Minibinder variants against a DUF4259 domain-containing protein

The target is a DUF4259 domain-containing protein from Actinomycetes.

Target sequence: MGFAFSFDPPTDDGFAGTPCAFSSEQMNYVRLIMVEAGVLSGDGFTQALETPGLEVSEETLPARRFAYSEGHTTAAEAEFIARRLRAALDAGVVAELLSFFDEHPGAEQVTAWVEQFAAFNGQAATRAGYYAC

Starting binder sequence: PHFTEREKRRMKVFLEFHTFQFVQNAGGFTDEEKHEGIDEIIKDVLLDNGVPDSSLLIRLFRERAAGDKGLDALEYIAIFSEAYDEFIERAES

Co-folded model of the target and the binder:
């Protein structure tokens, strides 16, 4: 089981299937980075790192939005997500969070997943957002 | 025992991460089977962080989960977060 995200509206190109997808394991790490970026909070998820500029704010979304592969993210929400994920990448959040784990995917791999999701959200922000399916 | 803030955050992240992942993959498990799996996660994580006695946190978790049926991964995380906070408070009192 995994997570799949599709633009709203869908693209018409020949590769119009699932423009961004993660396995459940990949999404577990991406979700933790989203929490540390201050994109998600609540439902028991709290930031483990104290990263300046990534504090929870009024734009922060409930963590349940990305606990299951369902629902819609608006263009404004996607812009916020993209901005915060890029800020987290620049602040070295991936390596610091992974330092908590004894066994984890390589930092380059997790960074690539976060960059992919940030880019997807940035594209969705120029459209009408996206659906998780 | 006293924990640094980093130790407390690390334990909480580990417990949340593994509990969420376990429950997400526990389709078809009974409530008791889920609770048994979460007990093992608590034991393993606490031991990894130098806390060999997990009995208090397991009890606090079980007390908060008692009477609830068919909880999903988020509901377990919410219960666990409350149990964990109480565990830390008692351990540091």
């Amino acid at each position: 089981m995994g997570f799949a995200f599709s633009f709203d509206p869908p693209t018409d190109d020949g590769f119009a299937g699932t423009p961004c997808a993660f396995s459940s394991e990949q999404m577990n790490y991406v979700r933790l980075i989203m929490v540390e970026a201050g994109v998600l909070s609540g439902d028991g998820f709290t930031q483990a790192l104290e990263t300046p500029g990534l504090e929870v704010s009024e734009e922060t979304l409930p963590a349940r939005r990305f606990a299951y592969s369902e629902g819609h993210t608006t263009a404004a929400e996607a812009e916020f997500i993209a901005r915060r994920l890029r800020a987290a990448l620049d602040a070295g959040v991936v390596a610091e969070l992974l330092s908590f784990f004894d066994e984890h995917p390589g930092a380059e791999q997790v960074t690539a997943w976060v960059e992919q999701f940030a880019a997807f959200n940035g594209q969705a922000a120029t459209r009408a957002g996206y659906y998780a399916c | 025992p006293h924990f640094t803030e980093r130790e407390k955050r690390r334990m909480k992240v580990f417990l949340e991460f593994h509990t969420f992942q376990f429950v997400q993959n526990a389709g078809g498990f009974t409530d008791e089977e889920k609770h048994e799996g979460i007990d093992e996660i608590i034991k393993d994580v606490l031991l990894d962080n130098g806390v060999p006695d997990s009995s208090l946190l397991i009890r606090l978790f079980r007390e908060r989960a008692a009477g609830d049926k068919g909880l999903d991964a988020l509901e377990y995380i919410a219960i666990f977060s409350e149990a964990y906070d109480e565990f830390i408070e008692r351990a540091e009192s």

All structures and binding outcomes here are computed predictions, not assay results.

1. Would changing the binder's glutamine 24 to tyrosine strengthen its grip on the target? Prediction: No, binding stays roughly where it is in the starting design, which remains the reference. Binder Gln24, on helix 1, only grazes target Phe3, Asn28, Arg31 and Ala67. The larger tyrosine rests against target Phe3 and Tyr68, but binder Phe20 loses contact with target Phe45, so gains and losses may cancel.

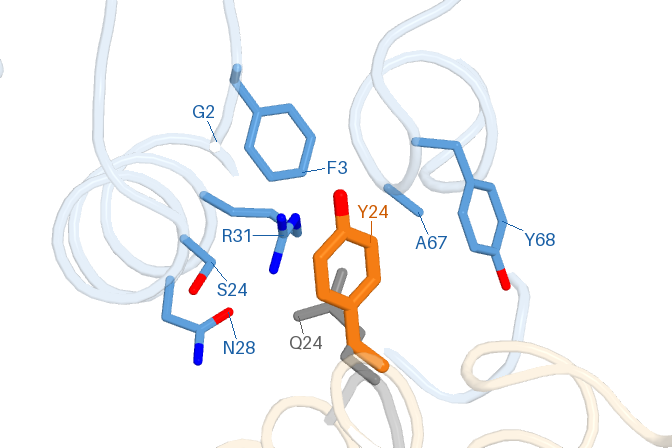
Glutamine 24 to tyrosine, with the old side chain gray, the new one orange, and target residues including Phe3, Asn28 and Tyr68 blue. Here and below, any dashes link polar atoms that lie close in one sampled model; only those that persist from model to model count as bonds in the text.

2. Does glutamine 21 to glutamate bring about stronger binding than that of the reference? Prediction: No; binding about matches the reference, which stays. Either side chain merely brushes target Asn28, so the new charge probably has little to act on. Elsewhere on helix 1, binder Arg9 loses its salt bridge to target Glu50 without evident cost.

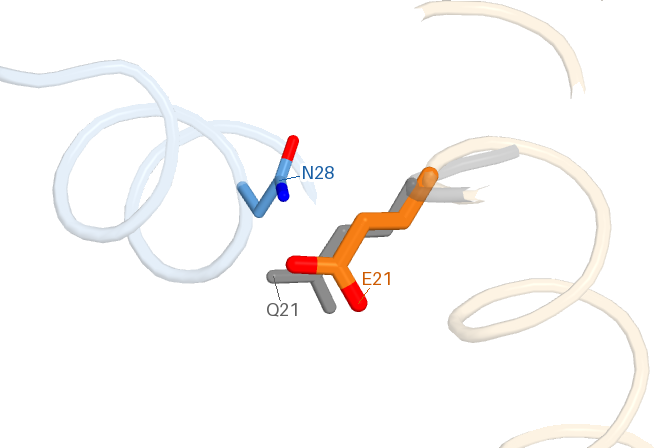
Glutamine 21 to glutamate, beside target Asn28.

3. What is the binding consequence of combining phenylalanine 17 to isoleucine, glutamine 24 to serine and leucine 74 to serine? Prediction: Greatly reduced binding, and the edits are dropped. In the reference, binder Phe17 nestles among target Asn28, Tyr29, Leu32 and Phe101, while binder Leu74, on helix 4, meets target Phe45, Arg64, Ala67 and Tyr68. The edited binder cannot be placed reliably, so its contacts are unknown. Shrinking two hydrophobic anchors is a plausible cause, though the edits' shares cannot be separated.

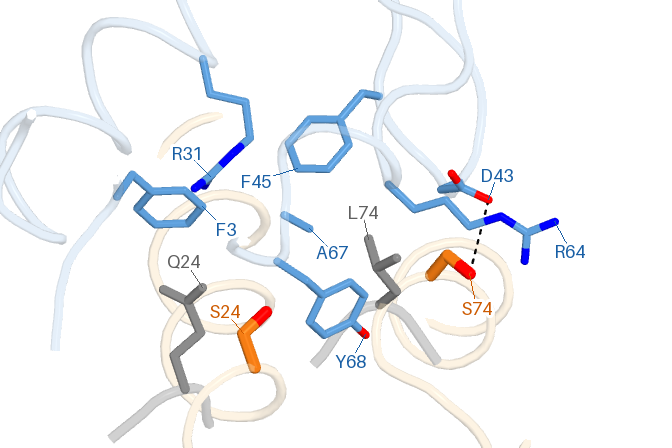
Leucine 74 to serine and glutamine 24 to serine, with target Phe3, Phe45, Arg64, Ala67 and Tyr68.

4. Does phenylalanine 17 to isoleucine alone make the binder bind better? Prediction: No, it binds worse, and the reference keeps Phe17. Again no trustworthy bound structure emerges. Isoleucine is hydrophobic but smaller and branched near the backbone, so it probably cannot replace a broad ring spanning target Tyr29, Leu32 and Phe101.

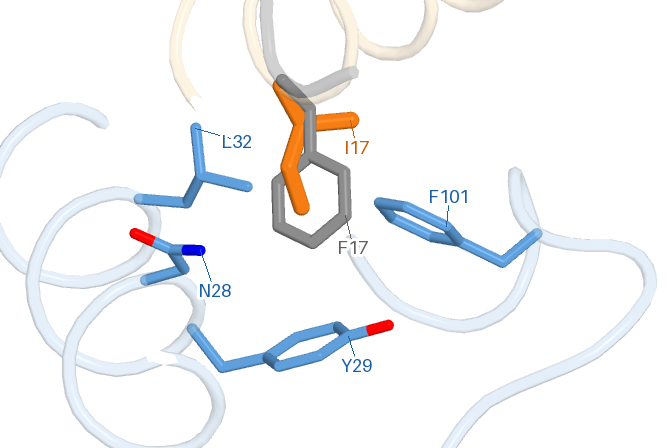
Phenylalanine 17 to isoleucine, with target Asn28, Tyr29, Leu32 and Phe101.

5. Plainly put, does arginine 10 to isoleucine help or harm binding? Prediction: It harms binding and is not kept. Binder Arg10, on helix 1, lies against target Phe100, hydrogen-bonds to its backbone and forms a salt bridge with target Asp102. Isoleucine makes only nonpolar contacts, with target Leu97, Phe100 and Phe101. The binder also shifts, parting its Phe14 from target Phe100 and its Phe17 from target Tyr29. A branched, uncharged residue here may seat the helix less well.

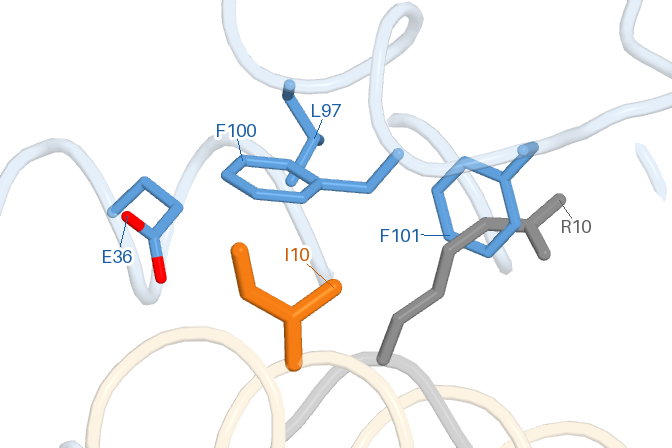
Arginine 10 to isoleucine, with the old binder laid onto the new pose near target Leu97, Phe100 and Phe101.

6. In which direction does arginine 10 to lysine shift affinity? Prediction: Upward; affinity likely rises greatly, and this design becomes the reference. Lysine keeps the contact with target Phe100 but gives up the backbone hydrogen bond and the salt bridge to target Asp102. Further along helix 1, binder Lys12 and Val13 now reach target Thr46, and binder Glu16 reaches target Gly44. A slimmer, flexible side chain that stays positive may let the helix settle against that target loop.

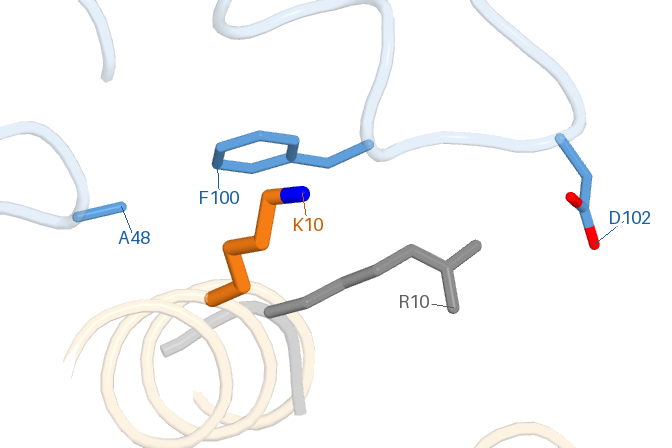
Arginine 10 to lysine, with target Ala48, Phe100 and Asp102.

7. Would arginine 9 to glutamate, isoleucine 77 to valine and alanine 78 to glutamate together strengthen the grip? Prediction: No, they weaken it sharply, and none is kept. Binder position 9 loses its salt bridge to target Glu50, though it still touches target Ala48. On helix 4, valine preserves isoleucine's contacts with target Gly44 and Phe45, while binder Glu78 presses close to target Asp43, which alanine only skims. Adding negative charge beside an acidic target loop is a plausible problem, but no edit is isolated.

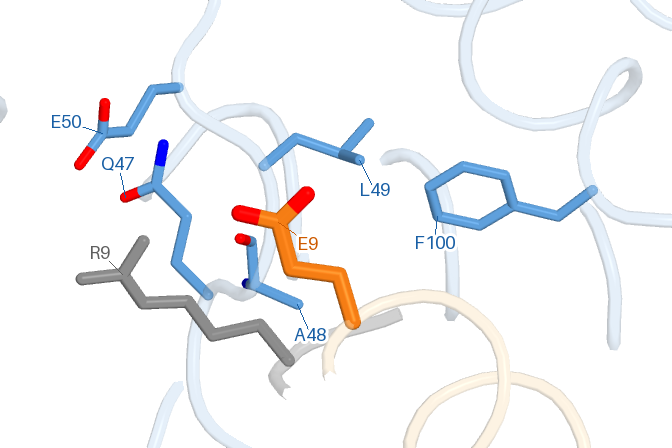
Arginine 9 to glutamate, with target Ala48, Glu50 and Phe100.

8. Do arginine 9 to tyrosine, glutamine 24 to aspartate and glycine 28 to aspartate give stronger binding than the reference? Prediction: No, binding weakens greatly, and the reference stands. Binder Tyr9 touches target Ala48 but cannot form the salt bridge to target Glu50. Binder Gln24 hydrogen-bonds to target Asn28 in this reference, a bond the shorter aspartate lacks. Binder position 28, in a loop, has no lasting target contact either way. The lost polar links may jointly explain the drop.

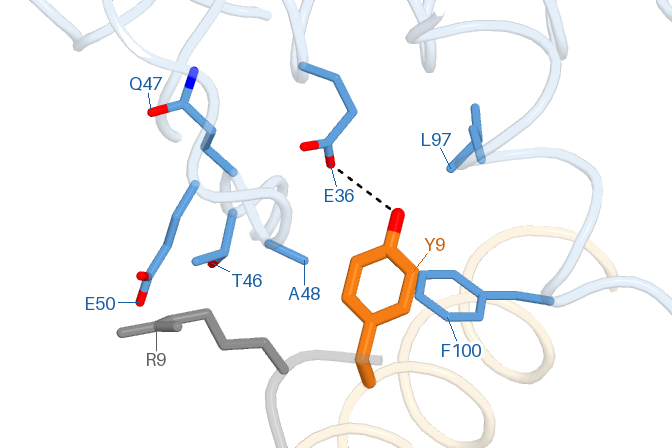
Arginine 9 to tyrosine, with target Thr46, Ala48, Glu50 and Phe100.

9. What does arginine 9 to aspartate, on its own, mean for binding? Prediction: Greatly reduced binding, so the reference is unchanged. Aspartate touches target Ala48 and Phe100, but the salt bridge to target Glu50 disappears. So do binder Arg6's salt bridge to target Glu96 and the contacts of binder Lys12 and Val13 with target Thr46. With these neighbours, the edit seems to disturb how helix 1 sits, beyond removing one charge pair.

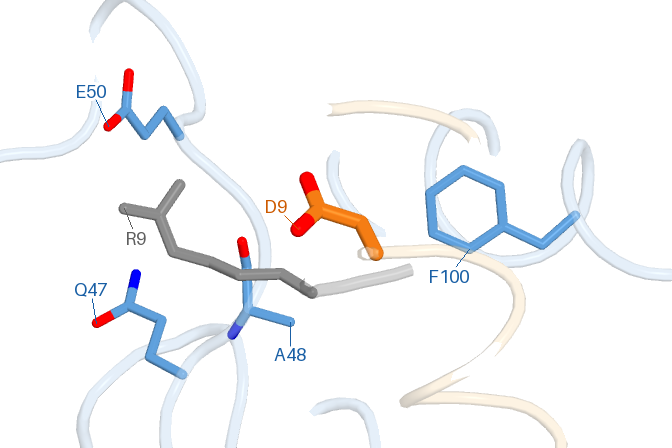
Arginine 9 to aspartate, with target Gln47, Ala48, Glu50 and Phe100.

10. Do arginine 9 to aspartate, phenylalanine 14 to leucine and isoleucine 77 to threonine together help or harm binding? Prediction: They help, and all three enter the reference. Binder Asp9 touches target Ala48 and again lacks the salt bridge. Binder Leu14 keeps target Phe101 but releases Phe100, and binder Thr77 keeps target Gly44 but releases Phe45. Meanwhile binder Val13 meets target Phe100, and binder Lys12 hydrogen-bonds to target Thr46. Since Asp9 alone fares badly, one or both accompanying edits more than compensate, perhaps because smaller side chains allow a different fit.

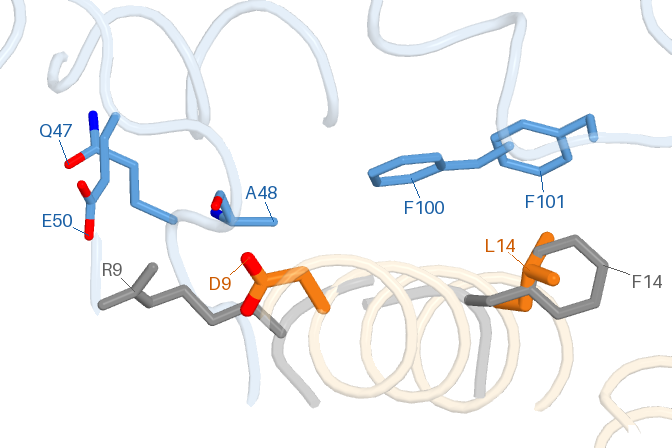
Arginine 9 to aspartate and phenylalanine 14 to leucine, with target Ala48, Glu50, Phe100 and Phe101.

11. Which way does glutamate 5 to lysine move affinity? Prediction: Neither way; affinity is likely unchanged, and the edit is left out. Binder Glu5, early in helix 1, has no stable partner on the target. Lysine forms a salt bridge with target Glu50 and a hydrogen bond to the backbone of target Ala48. These bonds may only repay the cost of fixing a flexible side chain and displacing its water.

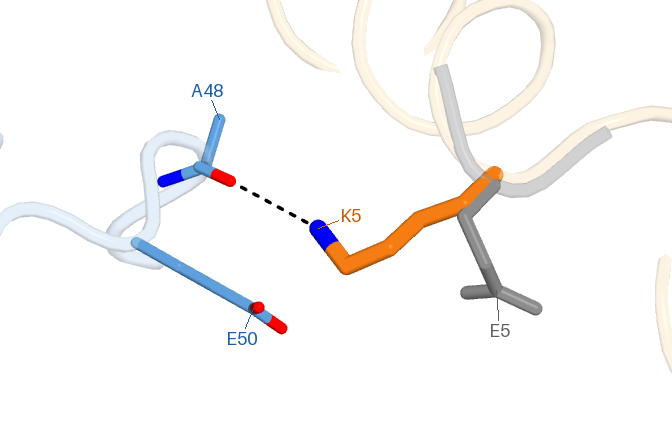
Glutamate 5 to lysine, with target Ala48 and Glu50.

12. Would phenylalanine 80 to valine tighten the binder's grip? Prediction: Yes, it strengthens binding, and Val80 joins the reference. Neither residue at this helix 4 position makes sustained contact with the target. However, binder Glu16 gains contact with target Gly44 and Phe45, and binder Thr77 with target Phe45. The effect is presumably indirect, with less bulk letting the binder's helices adjust around that loop.

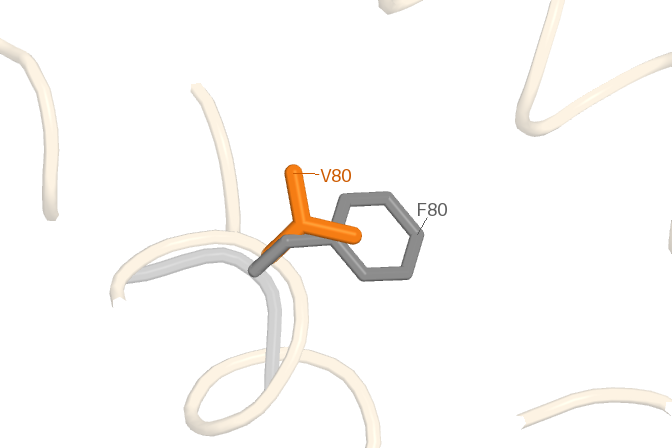
Phenylalanine 80 to valine, with no target residue near enough to draw.

13. Do phenylalanine 20 to glutamate, glutamine 24 to tyrosine and serine 81 to glutamine bring about stronger binding? Prediction: No, binding weakens severely, and all are dropped. Binder Phe20, on helix 1, lies against target Arg31, Phe45 and Ala67, whereas glutamate offers just a salt bridge to that arginine. Binder Tyr24 trades the hydrogen bond to target Asn28 for contact with target Ser24, and binder position 81 touches target Gly44 either way. Binder Lys12 also lets go of target Thr46. Losing the Phe20 ring probably contributes, though the edits act together.

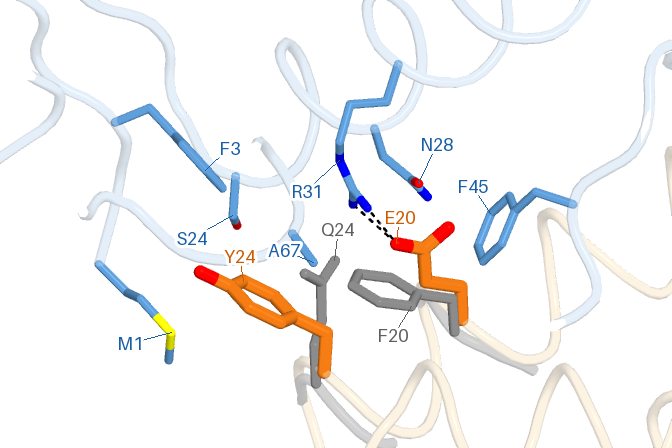
Phenylalanine 20 to glutamate and glutamine 24 to tyrosine, with target Ser24, Asn28, Arg31, Phe45 and Ala67.

14. Does phenylalanine 20 to glutamine make the binder bind better? Prediction: No, it binds worse, so Phe20 stays. Glutamine hydrogen-bonds to target Arg31 but loses the ring's contacts with target Phe45 and Ala67. This single edit suggests that a polar bond to the arginine is a poor exchange for covering the nonpolar surface beside it.

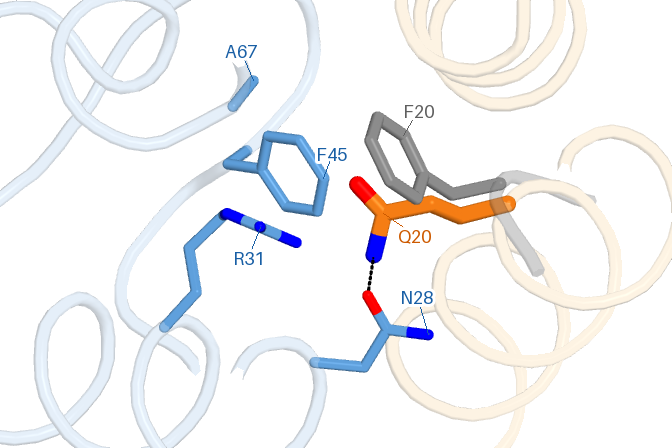
Phenylalanine 20 to glutamine, with target Asn28, Arg31, Phe45 and Ala67.

15. Does glutamate 16 to glutamine help or harm binding? Prediction: Neither, really, and Glu16 is retained. Both side chains lie along target Gly44 and Phe45 and hydrogen-bond to target Thr46. A hydrogen bond to the target backbone moves from Thr46 to Gly44. Length and hydrogen bonding appear to matter more here than charge.

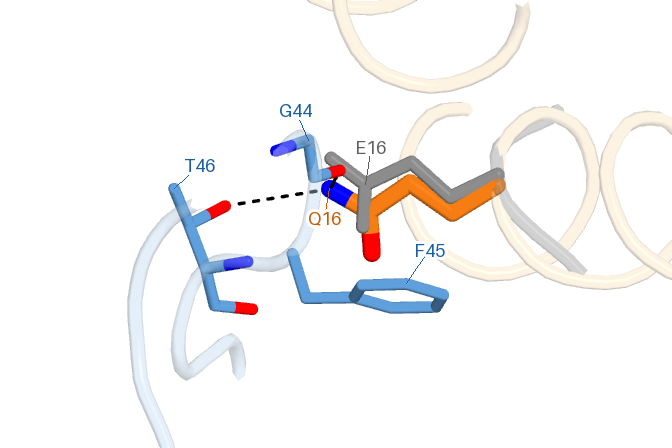
Glutamate 16 to glutamine, with target Gly44, Phe45 and Thr46.

16. In which direction does glutamine 24 to glutamate shift affinity? Prediction: Neither; affinity likely holds steady, and the reference keeps Gln24. Glutamate has the same reach as glutamine and preserves the hydrogen bond to target Asn28, which may be why the added charge makes little difference.

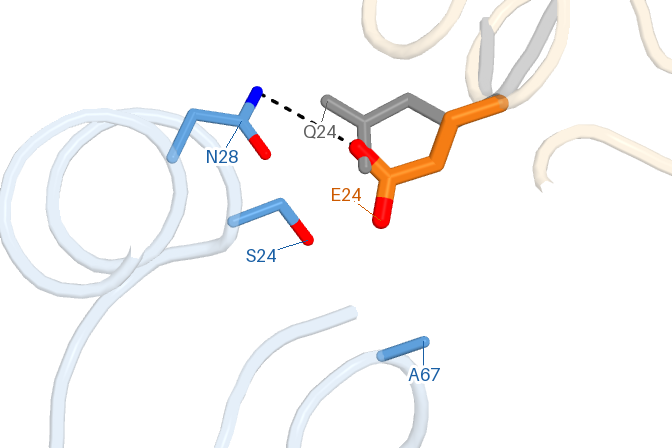
Glutamine 24 to glutamate, with target Ser24, Asn28 and Ala67.

17. Would arginine 90 to glutamate strengthen the grip on the target? Prediction: No, binding stays roughly where it is, and the edit is not carried forward. Binder position 90, late in helix 4, has no persistent target contact with either residue, so the reversed charge is probably too remote to matter.

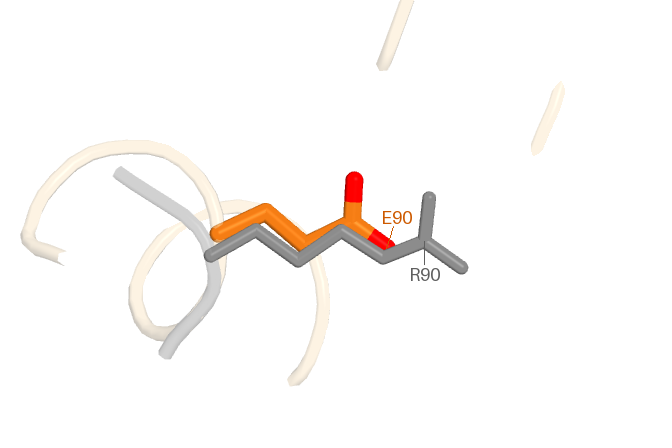
Arginine 90 to glutamate, with no target residue near enough to draw.

The best design overall is design 12, which has a confidently modelled interface and is predicted to bind far better than the start. It carries arginine 9 to aspartate, arginine 10 to lysine, phenylalanine 14 to leucine, isoleucine 77 to threonine and phenylalanine 80 to valine.

Final binder sequence: PHFTEREKDKMKVLLEFHTFQFVQNAGGFTDEEKHEGIDEIIKDVLLDNGVPDSSLLIRLFRERAAGDKGLDALEYTAIVSEAYDEFIERAES

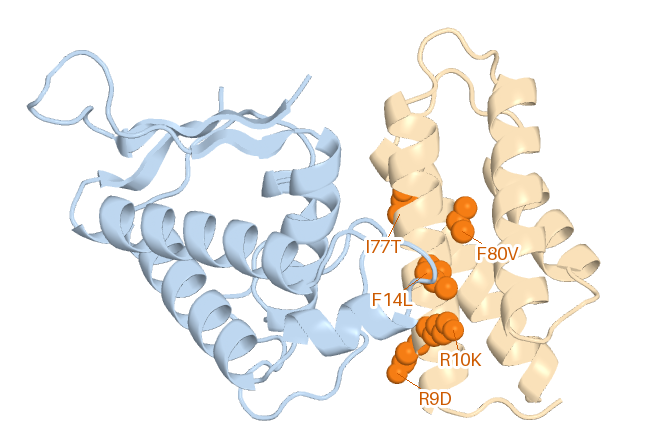
The whole final complex, with the target pale blue, the binder pale orange and side chains that differ from the start as orange spheres.

What does this target want from a binder? The predictions favor aromatic anchors on helix 1: binder Phe17 against target Tyr29, Leu32 and Phe101, and binder Phe20 against target Arg31, Phe45 and Ala67. Binder Val13 and Leu14 extend this hydrophobic face. On helix 4, binder Leu74 covers target Arg64, Ala67 and Tyr68, though it is never edited alone.

Around that core, the predictions favor lysine over arginine or isoleucine at binder position 10, and valine over phenylalanine at position 80. The target loop from Gly44 to Thr46 is held by binder Lys12, Glu16, Thr77 and Ser81. Either glutamate or glutamine suits binder positions 16 and 24, which hydrogen-bond to target Thr46 and Asn28 respectively.

The predictions argue against isoleucine at binder position 17, polar residues at position 20 and, less certainly, an acid at position 78 beside target Asp43. Replacing binder Arg9 fares well only as aspartate accompanied by Leu14 and Thr77, so those three are best carried together. An extra salt bridge, as at binder position 5, does not by itself promise better predicted binding.